# Side-chain swaps in an antibody Fv against a lipoyl-binding domain

The target is a lipoyl-binding domain-containing protein from Eubacteriales.

Target sequence: MVKIFKLPKMGSTMKEGTVGKYLVAVGDKVSEGDFLYEVETDKITNQVESDMKGYVRKLLVEEGTLVACQTPVLILSEDENEDIATYL

Starting Fv, with heavy chain (HC) and light chain (LC) each numbered sequentially: VH: QVQLVQSGAEVKKPGSSVKVSCKASGGTFSDYVYSWVRQAPGQGLEYLGYIRADRDQPNYNEKFKGRVTITADKSTSTAYMELSSLRSEDTAVYYCARNDRPGGTGDGAMGVWGQGTMVTVSS VL: DVVMTQSPLSLPVTLGQPASISCRSSQSLVSIAGYIYLNWFQQRPGQSPRRLIYKASNRASGVPDRFSGSGSGTDFTLKISRVEAEDVGVYYCMQSLFTPPTFGQGTKLEIK

Co-folded model of the target and the binder:
């Protein structure tokens, strides 16, 4: 199973946010509840956690980049060798 | 059994730097995240930052960015925090803490604490 | 930064009686995945902090069951069902959803 983590919409008026630091790297094994990356807004920096266990396969957005909500940020997969080409 | 043993108390002059060590035993050093928190005399707790020990990748509280450096040495199972340009308001007990199970910065954070290191900054 | 506000700041309690400590955050601590990132710590006199509660209601390993945490959103409570002498110390809430993690001011529990 492959999951794409996106820039979350954290309020009804939010249209964009900055990808802050990645808290994981490609190849890392993560568990449910582990924080993956930061999302910066005007006032605060939120942390986005994984809702599954798996392997970090790709970081899609450079740190410090402002992107629209729902922009893909990170690819996770249950199997570390799973083909992810169709998600790129 | 997990233990975090910190270096001894230090007295420093304003403008100097201090480097506090945190030696870990129990478990595999590189499986954990090491956090630093300080407590001024009679005051509450203030977060400084952390490092993932499996890579030399620190994360800092923005309040201290530029003055704090957090590192890890896998060969000695030791985390370090260095604070530069010391001021009298930096007088505090400095704690290291580690998550209580292997993994990232999630729900295990700061489950195991060192004994603390008193740093006194006086002119 | 997310502000954490504790009340009361000083809490004298008779041995064997219940105690209740309130913590309020300036932002909801419910994550996108629905988890609650609120922690409670105990600091006994002269000791390092010790984690009591994580994710609002889960007791850390070795914490007696007289300690319980509750709450969601912005309002949280730590309860001690029957205060014992070893419970003297300062109690801190901490949020860990937003960067940086931030602590409440502390609640000093004393036996009267």
């Amino acid at each position: 199973m492959v999951k794409i983590f996106k820039l979350p919409k954290m309020g009804s008026t939010m249209k964009e946010g900055t990808v802050g630091k990645y808290l994981v790297a490609v190849g890392d094994k993560v568990s449910e509840g582990d924080f993956l990356y930061e999302v910066e807004t005007d006032k605060i920096t939120n942390q986005v956690e994984s809702d599954m266990k798996g392997y970090v396969r790709k970081l899609l957005v450079e740190e410090g980049t402002l992107v629209a909500c729902q922009t893909p940020v990170l690819i996770l997969s249950e199997d570390e060798n799973e083909d992810i080409a169709t998600y790129l | 059994q997990v233990q975090l043993v910190q270096s001894g108390a230090e007295v420093k002059k304003p403008g100097s730097s201090v480097k506090v060590s945190c030696k870990a035993s129990g478990g595999t050093f590189s499986d954990y995240v090491y956090s630093w928190v300080r407590q001024a005399p009679g005051q509450g707790l203030e977060y400084l930052g952390y490092i993932r020990a499996d890579r030399d990748q620190p994360n800092y509280n923005e309040k201290f960015k530029g003055r704090v450096t957090i590192t890890a040495d896998k060969s000695t199972s030791t985390a370090y925090m260095e604070l530069s340009s010391l001021r009298s308001e930096d007088t505090a007990v400095y704690y290291c803490a580690r998550n209580d199970r292997p993994g990232g910065t999630g729900d295990g954070a700061m489950g195991v604490w060192g004994q603390g290191t008193m740093v006194t900054v006086s002119s | 930064d997310v502000v954490m506000t504790q009340s009361p700041l000083s809490l004298p309690v008779t041995l064997g009686q219940p105690a209740s400590i309130s913590c309020r955050s300036s932002q909801s601590l419910v994550s996108i995945a629905g988890y609650i990132y609120l922690n409670w710590f105990q600091q006994r006199p002269g000791q390092s902090p010790r984690r009591l509660i994580y994710k609002a209601s889960n007791r850390a390993s070795g914490v007696p069951d007289r300690f319980s945490g509750s709450g969601s959103g912005t309002d949280f409570t730590l309860k001690i069902s029957r205060v014992e002498a070893e419970d003297v110390g300062v109690y801190y809430c901490m949020q860990s959803l937003f960067t940086p993690p931030t602590f409440g001011q502390g609640t000093k529990l004393e036996i009267k």

The structures and binding effects described here, however plausible, are computed predictions and not measurements.

## The heavy-chain loops and CDR-L1

The complex formed by the target and the mutant bearing HC R55T and LC I32P is predicted to be looser than with the starting design. Before the swaps, HC R55 in CDR-H2 makes a salt bridge with target D28, and LC I32 in CDR-L1 rests against target P8. Threonine removes the charge, and proline restricts the loop backbone. Either could be costly, but the mutant cannot be placed reliably on the target and the two effects cannot be separated. Neither swap is kept.

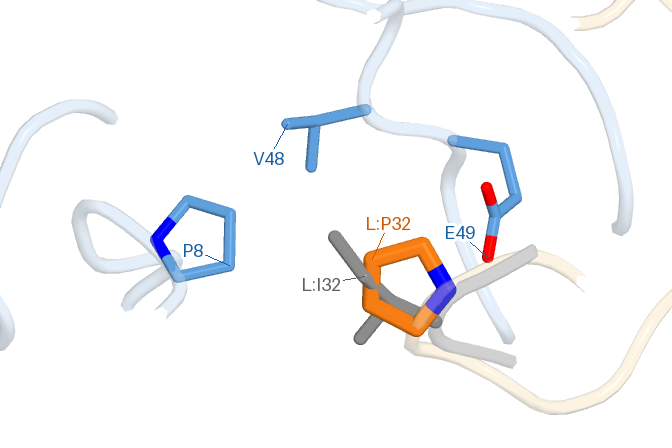
LC I32P, with the old side chain in gray, the new one in orange, and target P8, V48 and E49 in blue. Each close-up shows one of several predicted models, with close polar atoms joined by dashes; the text follows the consensus of the predictions, so the two can differ.

With HC G104N included, the binder is expected to outbind the starting design. The CDR-H3 glycine only grazes target D34, whereas the asparagine pairs its backbone with that of target F35 through a hydrogen bond. An unfavorable approach between HC D54 and target D28, both negative, also disappears. Since the new bond uses the main chain, asparagine probably helps by favoring a suitable loop shape. This mutant becomes the best design so far.

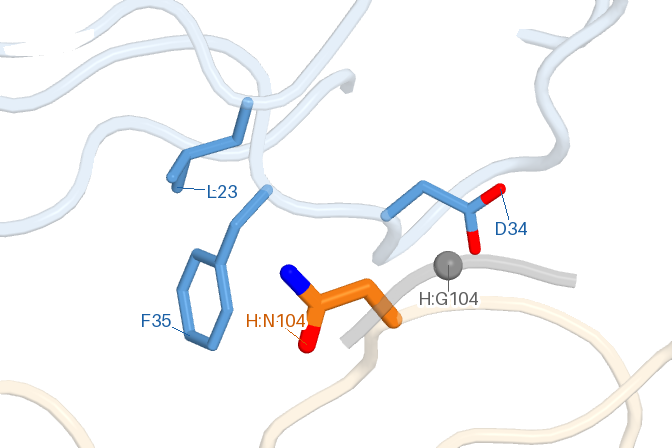
HC G104N beside target L23, D34 and F35.

Predicted binding strength for the LC Y37K mutant is lower than for the best design so far. The CDR-L1 tyrosine lies against target F35 and E49 and hydrogen-bonds to the latter. Lysine keeps the F35 contact and forms a salt bridge with E49, a reasonable exchange locally. However, HC N104 loses its backbone bond and HC D54 again approaches target D28, which may account for the decline. Tyrosine stays.

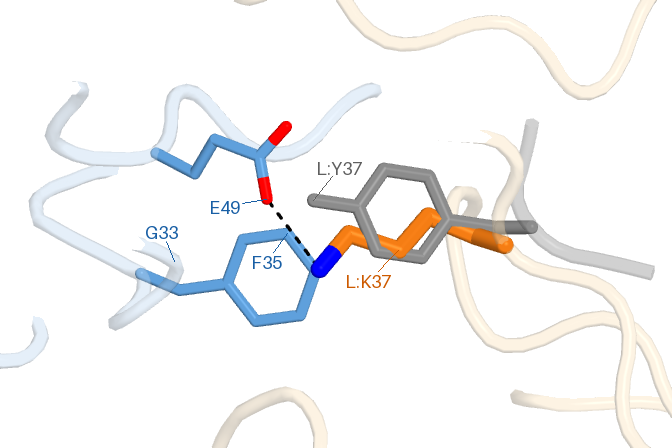
LC Y37K with target G33, F35 and E49.

Here HC T105V is examined, and modelled binding is diminished by it. The threonine in CDR-H3 hydrogen-bonds to the backbone of target G33. Valine, similar in size but without a hydroxyl, leans on target D34 instead, while LC L97 gains contact with target F35. A nonpolar side chain may be a poorer match for this acidic target loop. The swap is dropped.

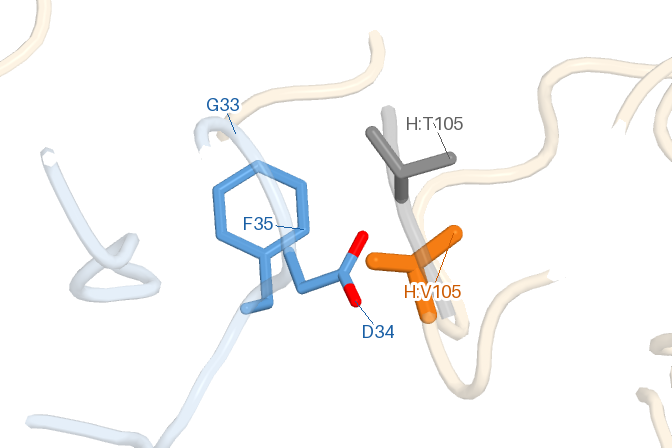
HC T105V near target G33, D34 and F35, with the old binder laid onto the new pose.

## The light-chain loops around target Q47 and E49

Here is what LC I32H and LC S96N do together: they raise predicted affinity. Histidine sits against target P8, as isoleucine does. In CDR-L3, the serine only brushes target F35 and Q47, while the asparagine hydrogen-bonds to Q47 through its own backbone. Elsewhere, HC G106 gains a backbone bond with target G33, and LC A33 eases away from target E49. The added bonds may explain the gain, though neither swap can be credited alone. Both join HC G104N in the best design so far.

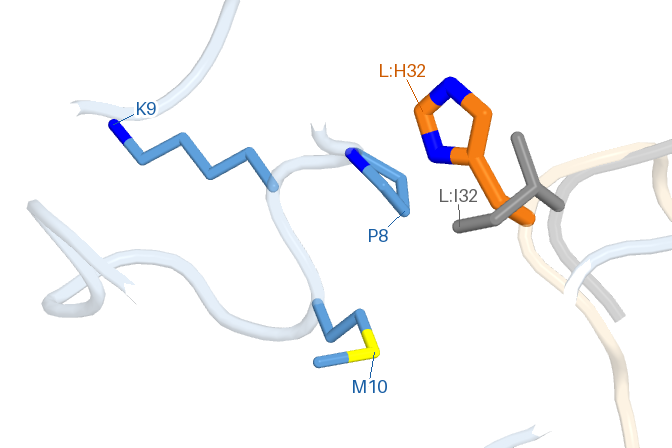
LC I32H beside target P8, K9 and M10.

In the model, LC A33G renders the binder no more or less sticky toward the target. The alanine now has only marginal contact with target E49, and glycine offers that residue a backbone hydrogen bond. Added flexibility in CDR-L1 may offset the bond. Alanine is retained.

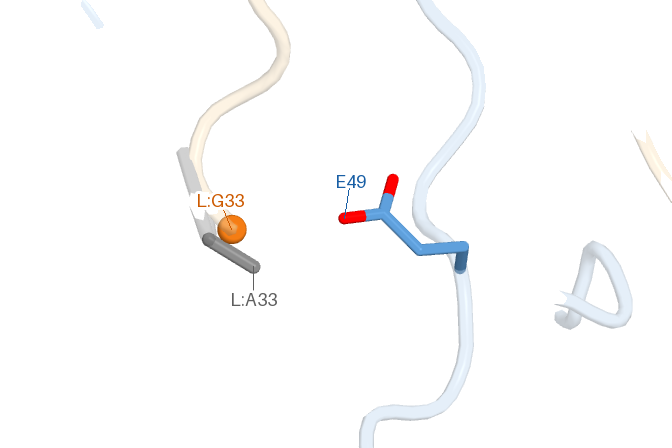
LC A33G next to target E49.

The complex bearing LC Y37K, made this time on the updated design, is predicted to be about as tight as with the best design so far. Lysine again keeps contact with target F35 and replaces tyrosine's packing and hydrogen bond at target E49 with a salt bridge. This time the HC N104 backbone bond survives, suggesting that the cost of a swap depends on how the rest of the interface accommodates it. With nothing gained, tyrosine stays.

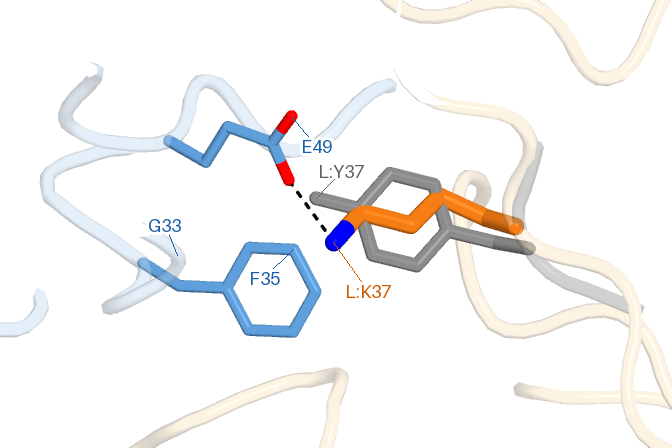
LC Y37K among target G33, F35 and E49.

With LC A33T included, the binder is expected to track the best design so far closely. Threonine both touches and hydrogen-bonds to target E49, which alanine scarcely reaches. As with glycine here, an extra bond brings no clear benefit, perhaps because this carboxylate already has several light-chain partners. The swap is not carried forward.

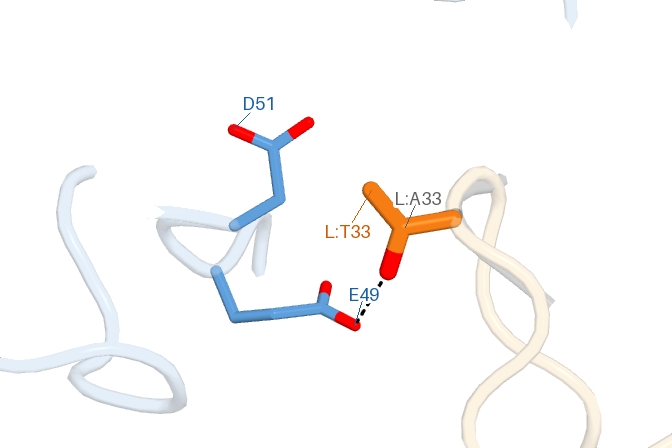
LC A33T with target E49 and D51.

Computed binding strength for the LC Y35N mutant is higher than for the best design so far. This CDR-L1 tyrosine hydrogen-bonds to target E32 and rests on target E49. The shorter asparagine gives up both contacts and hydrogen-bonds to E49. A compact amide may fit beside the carboxylate better than a ring does, since the swaps at LC 33 suggest that another bond alone is not enough. LC Y35N is kept.

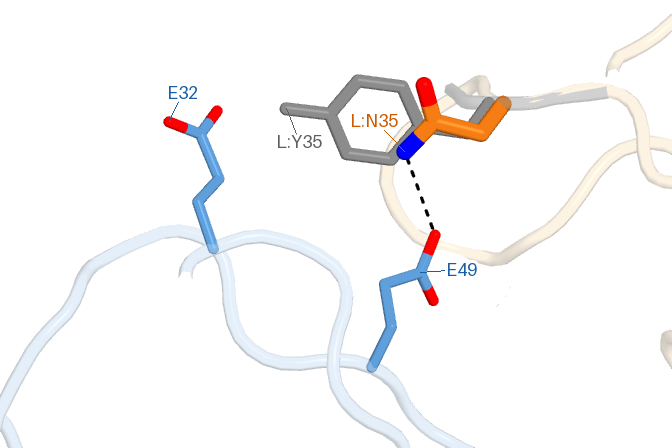
LC Y35N with target E32 and E49.

## CDR-H2 and the CDR3 loops

Here HC N59W and LC T99Y are examined together, and predicted binding is greatly diminished. In CDR-H2, tryptophan presses on target K21 and L23, which the asparagine hardly reaches. In CDR-L3, LC T99 hydrogen-bonds to target E38, lies against target T45 and pairs with its backbone. Tyrosine instead contacts target L23 and F35 and bonds through its backbone to target K21 and E38.

The pairing with target T45 is gone, as are the contacts of LC Q27 with target I44, LC N96 with target Q47 and LC L97 with target N46. The added bulk appears to dislodge the light chain from this strand, although either swap could contribute. Both are dropped.

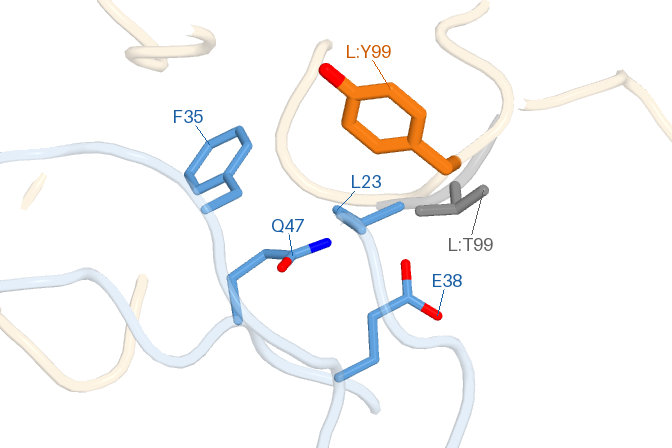
LC T99Y with target L23, F35, E38 and Q47, the old binder superimposed on the new pose.

The reversal HC N104G renders the modelled binder less sticky toward the target. Glycine makes a backbone hydrogen bond to target D34 but loses asparagine's pairing with target F35. Meanwhile HC R55 gains contact with target A25, and LC L97 shifts from target N46 to F35. These new contacts apparently do not compensate, in agreement with the earlier comparison of the same two residues. Asparagine stays.

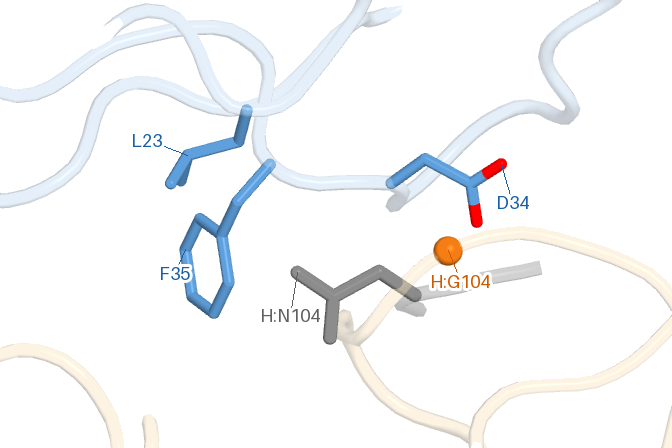
HC N104G near target L23, D34 and F35.

The complex bearing HC N104S is predicted to be looser than with the best design so far. Serine hydrogen-bonds to target D34, HC R101 gains a salt bridge with that residue, and HC Q57 bonds to the backbone of target Y22. However, CDR-H3 loses its backbone pairings from HC 104 to target F35 and from HC G106 to target G33, and LC L97 leaves target N46. Main-chain pairing seems to matter more here than added side-chain bonds. The swap is discarded.

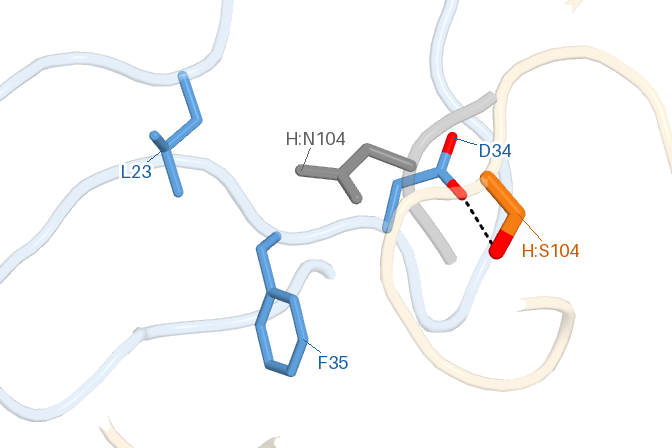
HC N104S near target L23, D34 and F35.

With LC F98Y included, the binder is expected to stay level with the best design so far. Either ring at this CDR-L3 position lies across target I44 and N46, and the added hydroxyl finds no bonding partner on the target. The ring itself probably does the work. Phenylalanine is retained.

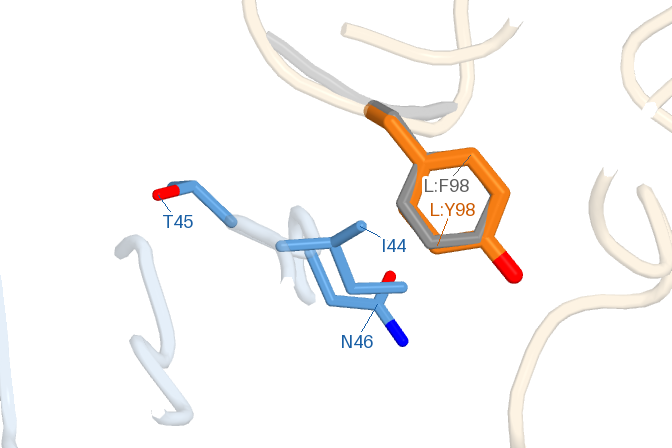
LC F98Y against target I44, T45 and N46.

Predicted binding strength for the mutant combining HC G106N with LC F98Y is far lower than for the best design so far. The LC 98 ring keeps its contacts and that swap is neutral alone, so the loss points to HC G106N. The asparagine hydrogen-bonds to target D34 but gives up glycine's backbone bond with target G33.

Elsewhere, LC L97 loses target N46, while HC N104 adds a side-chain bond to the backbone of target F35 and LC A33 meets target E49. Glycine may permit a close approach or a backbone turn that asparagine hinders. Neither swap is kept.

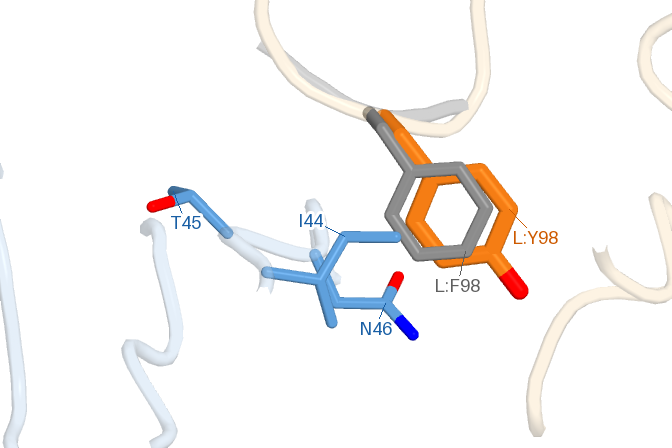
LC F98Y in the double mutant, with target I44, T45 and N46.

## The CDR1 loops and the heavy-chain rim

Here LC S31Y is examined, and modelled binding falls sharply. The small CDR-L1 serine hydrogen-bonds to target E49. The mutant has no reliable bound structure, so its contacts are unknown. Tyrosine also carries a hydroxyl, but much farther from the backbone, and its ring plausibly crowds the site. Serine stays.

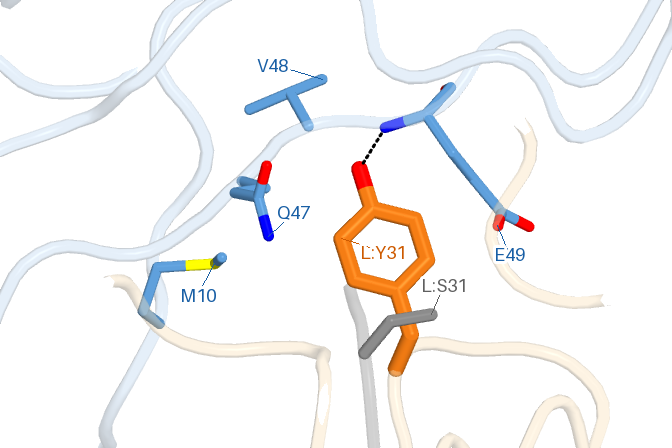
LC S31Y with target M10, Q47, V48 and E49.

Here is what HC V33A does to the binder: it leaves predicted affinity essentially unchanged. Neither residue at this CDR-H1 position makes lasting contact with the target. HC N104 and HC T105 gain contacts around target G33 and D34, while HC R52 loses a hydrogen bond to the backbone of target L23. These indirect changes may cancel out. Valine is retained.

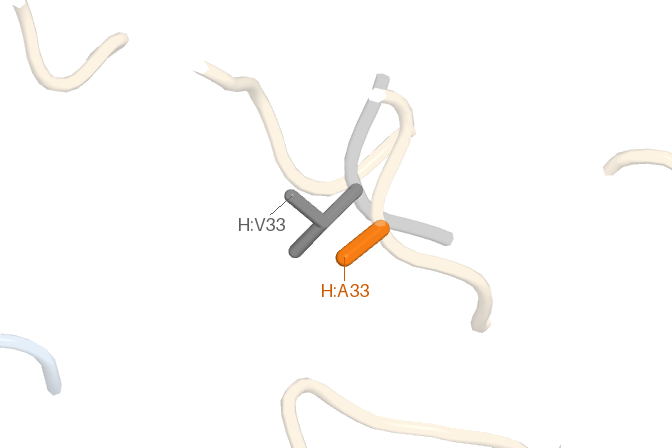
HC V33A, with no target residue close enough to be drawn.

In the model, HC N59F makes the binder about as sticky as the best design so far. Phenylalanine settles against target K21 and L23, which asparagine only skims, yet the extra contact brings no clear gain, and the swap is not kept. Tolerance of this ring hints that LC T99Y is the costlier partner of HC N59W, though tryptophan is larger and is not tested alone.

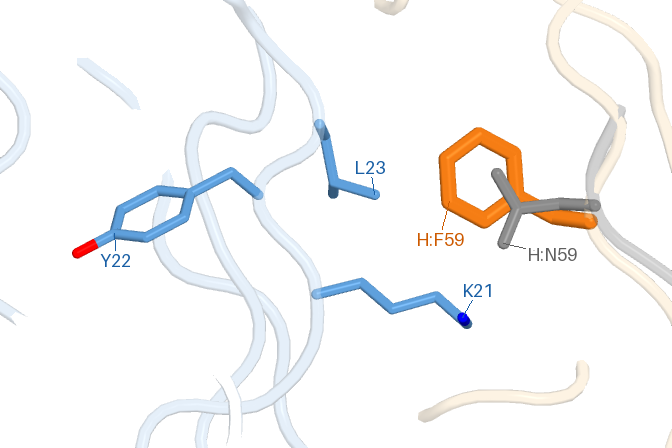
HC N59F beside target K21, Y22 and L23.

The complex bearing HC P102V is predicted to be about as tight as with the best design so far. Proline and valine both make only glancing contact with target D34, so this CDR-H3 side chain seems to contribute little directly. LC L97 loses its contact with target N46 at no evident cost. Proline stays.

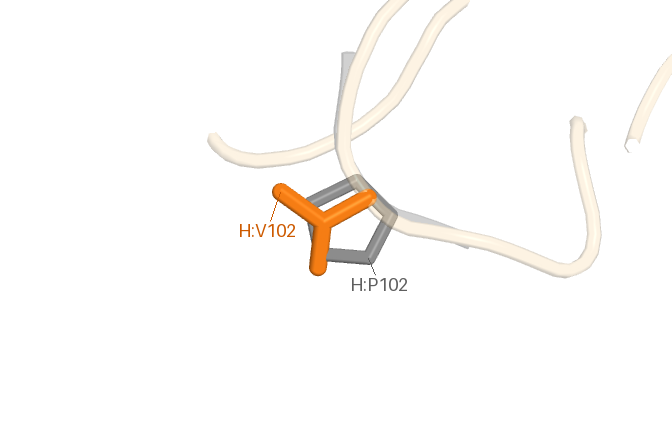
HC P102V, with no target residue near enough to appear.

## The interface as a whole

The best design overall carries HC G104N, LC I32H, LC Y35N and LC S96N, and is predicted to bind far better than the starting Fv.

Its sequence: VH: QVQLVQSGAEVKKPGSSVKVSCKASGGTFSDYVYSWVRQAPGQGLEYLGYIRADRDQPNYNEKFKGRVTITADKSTSTAYMELSSLRSEDTAVYYCARNDRPGNTGDGAMGVWGQGTMVTVSS VL: DVVMTQSPLSLPVTLGQPASISCRSSQSLVSHAGNIYLNWFQQRPGQSPRRLIYKASNRASGVPDRFSGSGSGTDFTLKISRVEAEDVGVYYCMQNLFTPPTFGQGTKLEIK

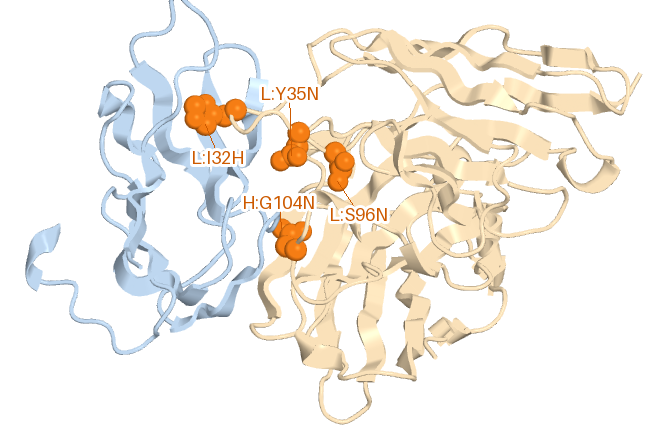
The whole final complex, with the target in pale blue, the binder in pale orange and the side chains that differ from the start as orange spheres.

The predictions favor backbone pairing along two stretches of the target. CDR-H3 pairs with target G33 and F35, and does best with asparagine at HC 104, threonine at HC 105 and glycine at HC 106. CDR-L3 follows the target strand from I44 to Q47, with backbone bonds from LC N96, L97 and T99. The threonine also bonds to target E38, and either phenylalanine or tyrosine serves at LC 98.

Around target E49, the favored side chains are small and polar at LC 31 and LC 35, namely serine and asparagine, with tyrosine the safer choice at LC 37. The favored design also rests LC H32 on target P8, places LC V2 and Q27 against target I44, and meets target D28 with the positive charges of HC R52 and R55, although none of these is tested alone.

The predictions argue against bulk at LC 31 and probably LC 99, and offer little reward for extra contacts at LC 33 or HC 59. They also consistently disfavor trading the backbone pairing of CDR-H3 for hydrogen bonds to target D34.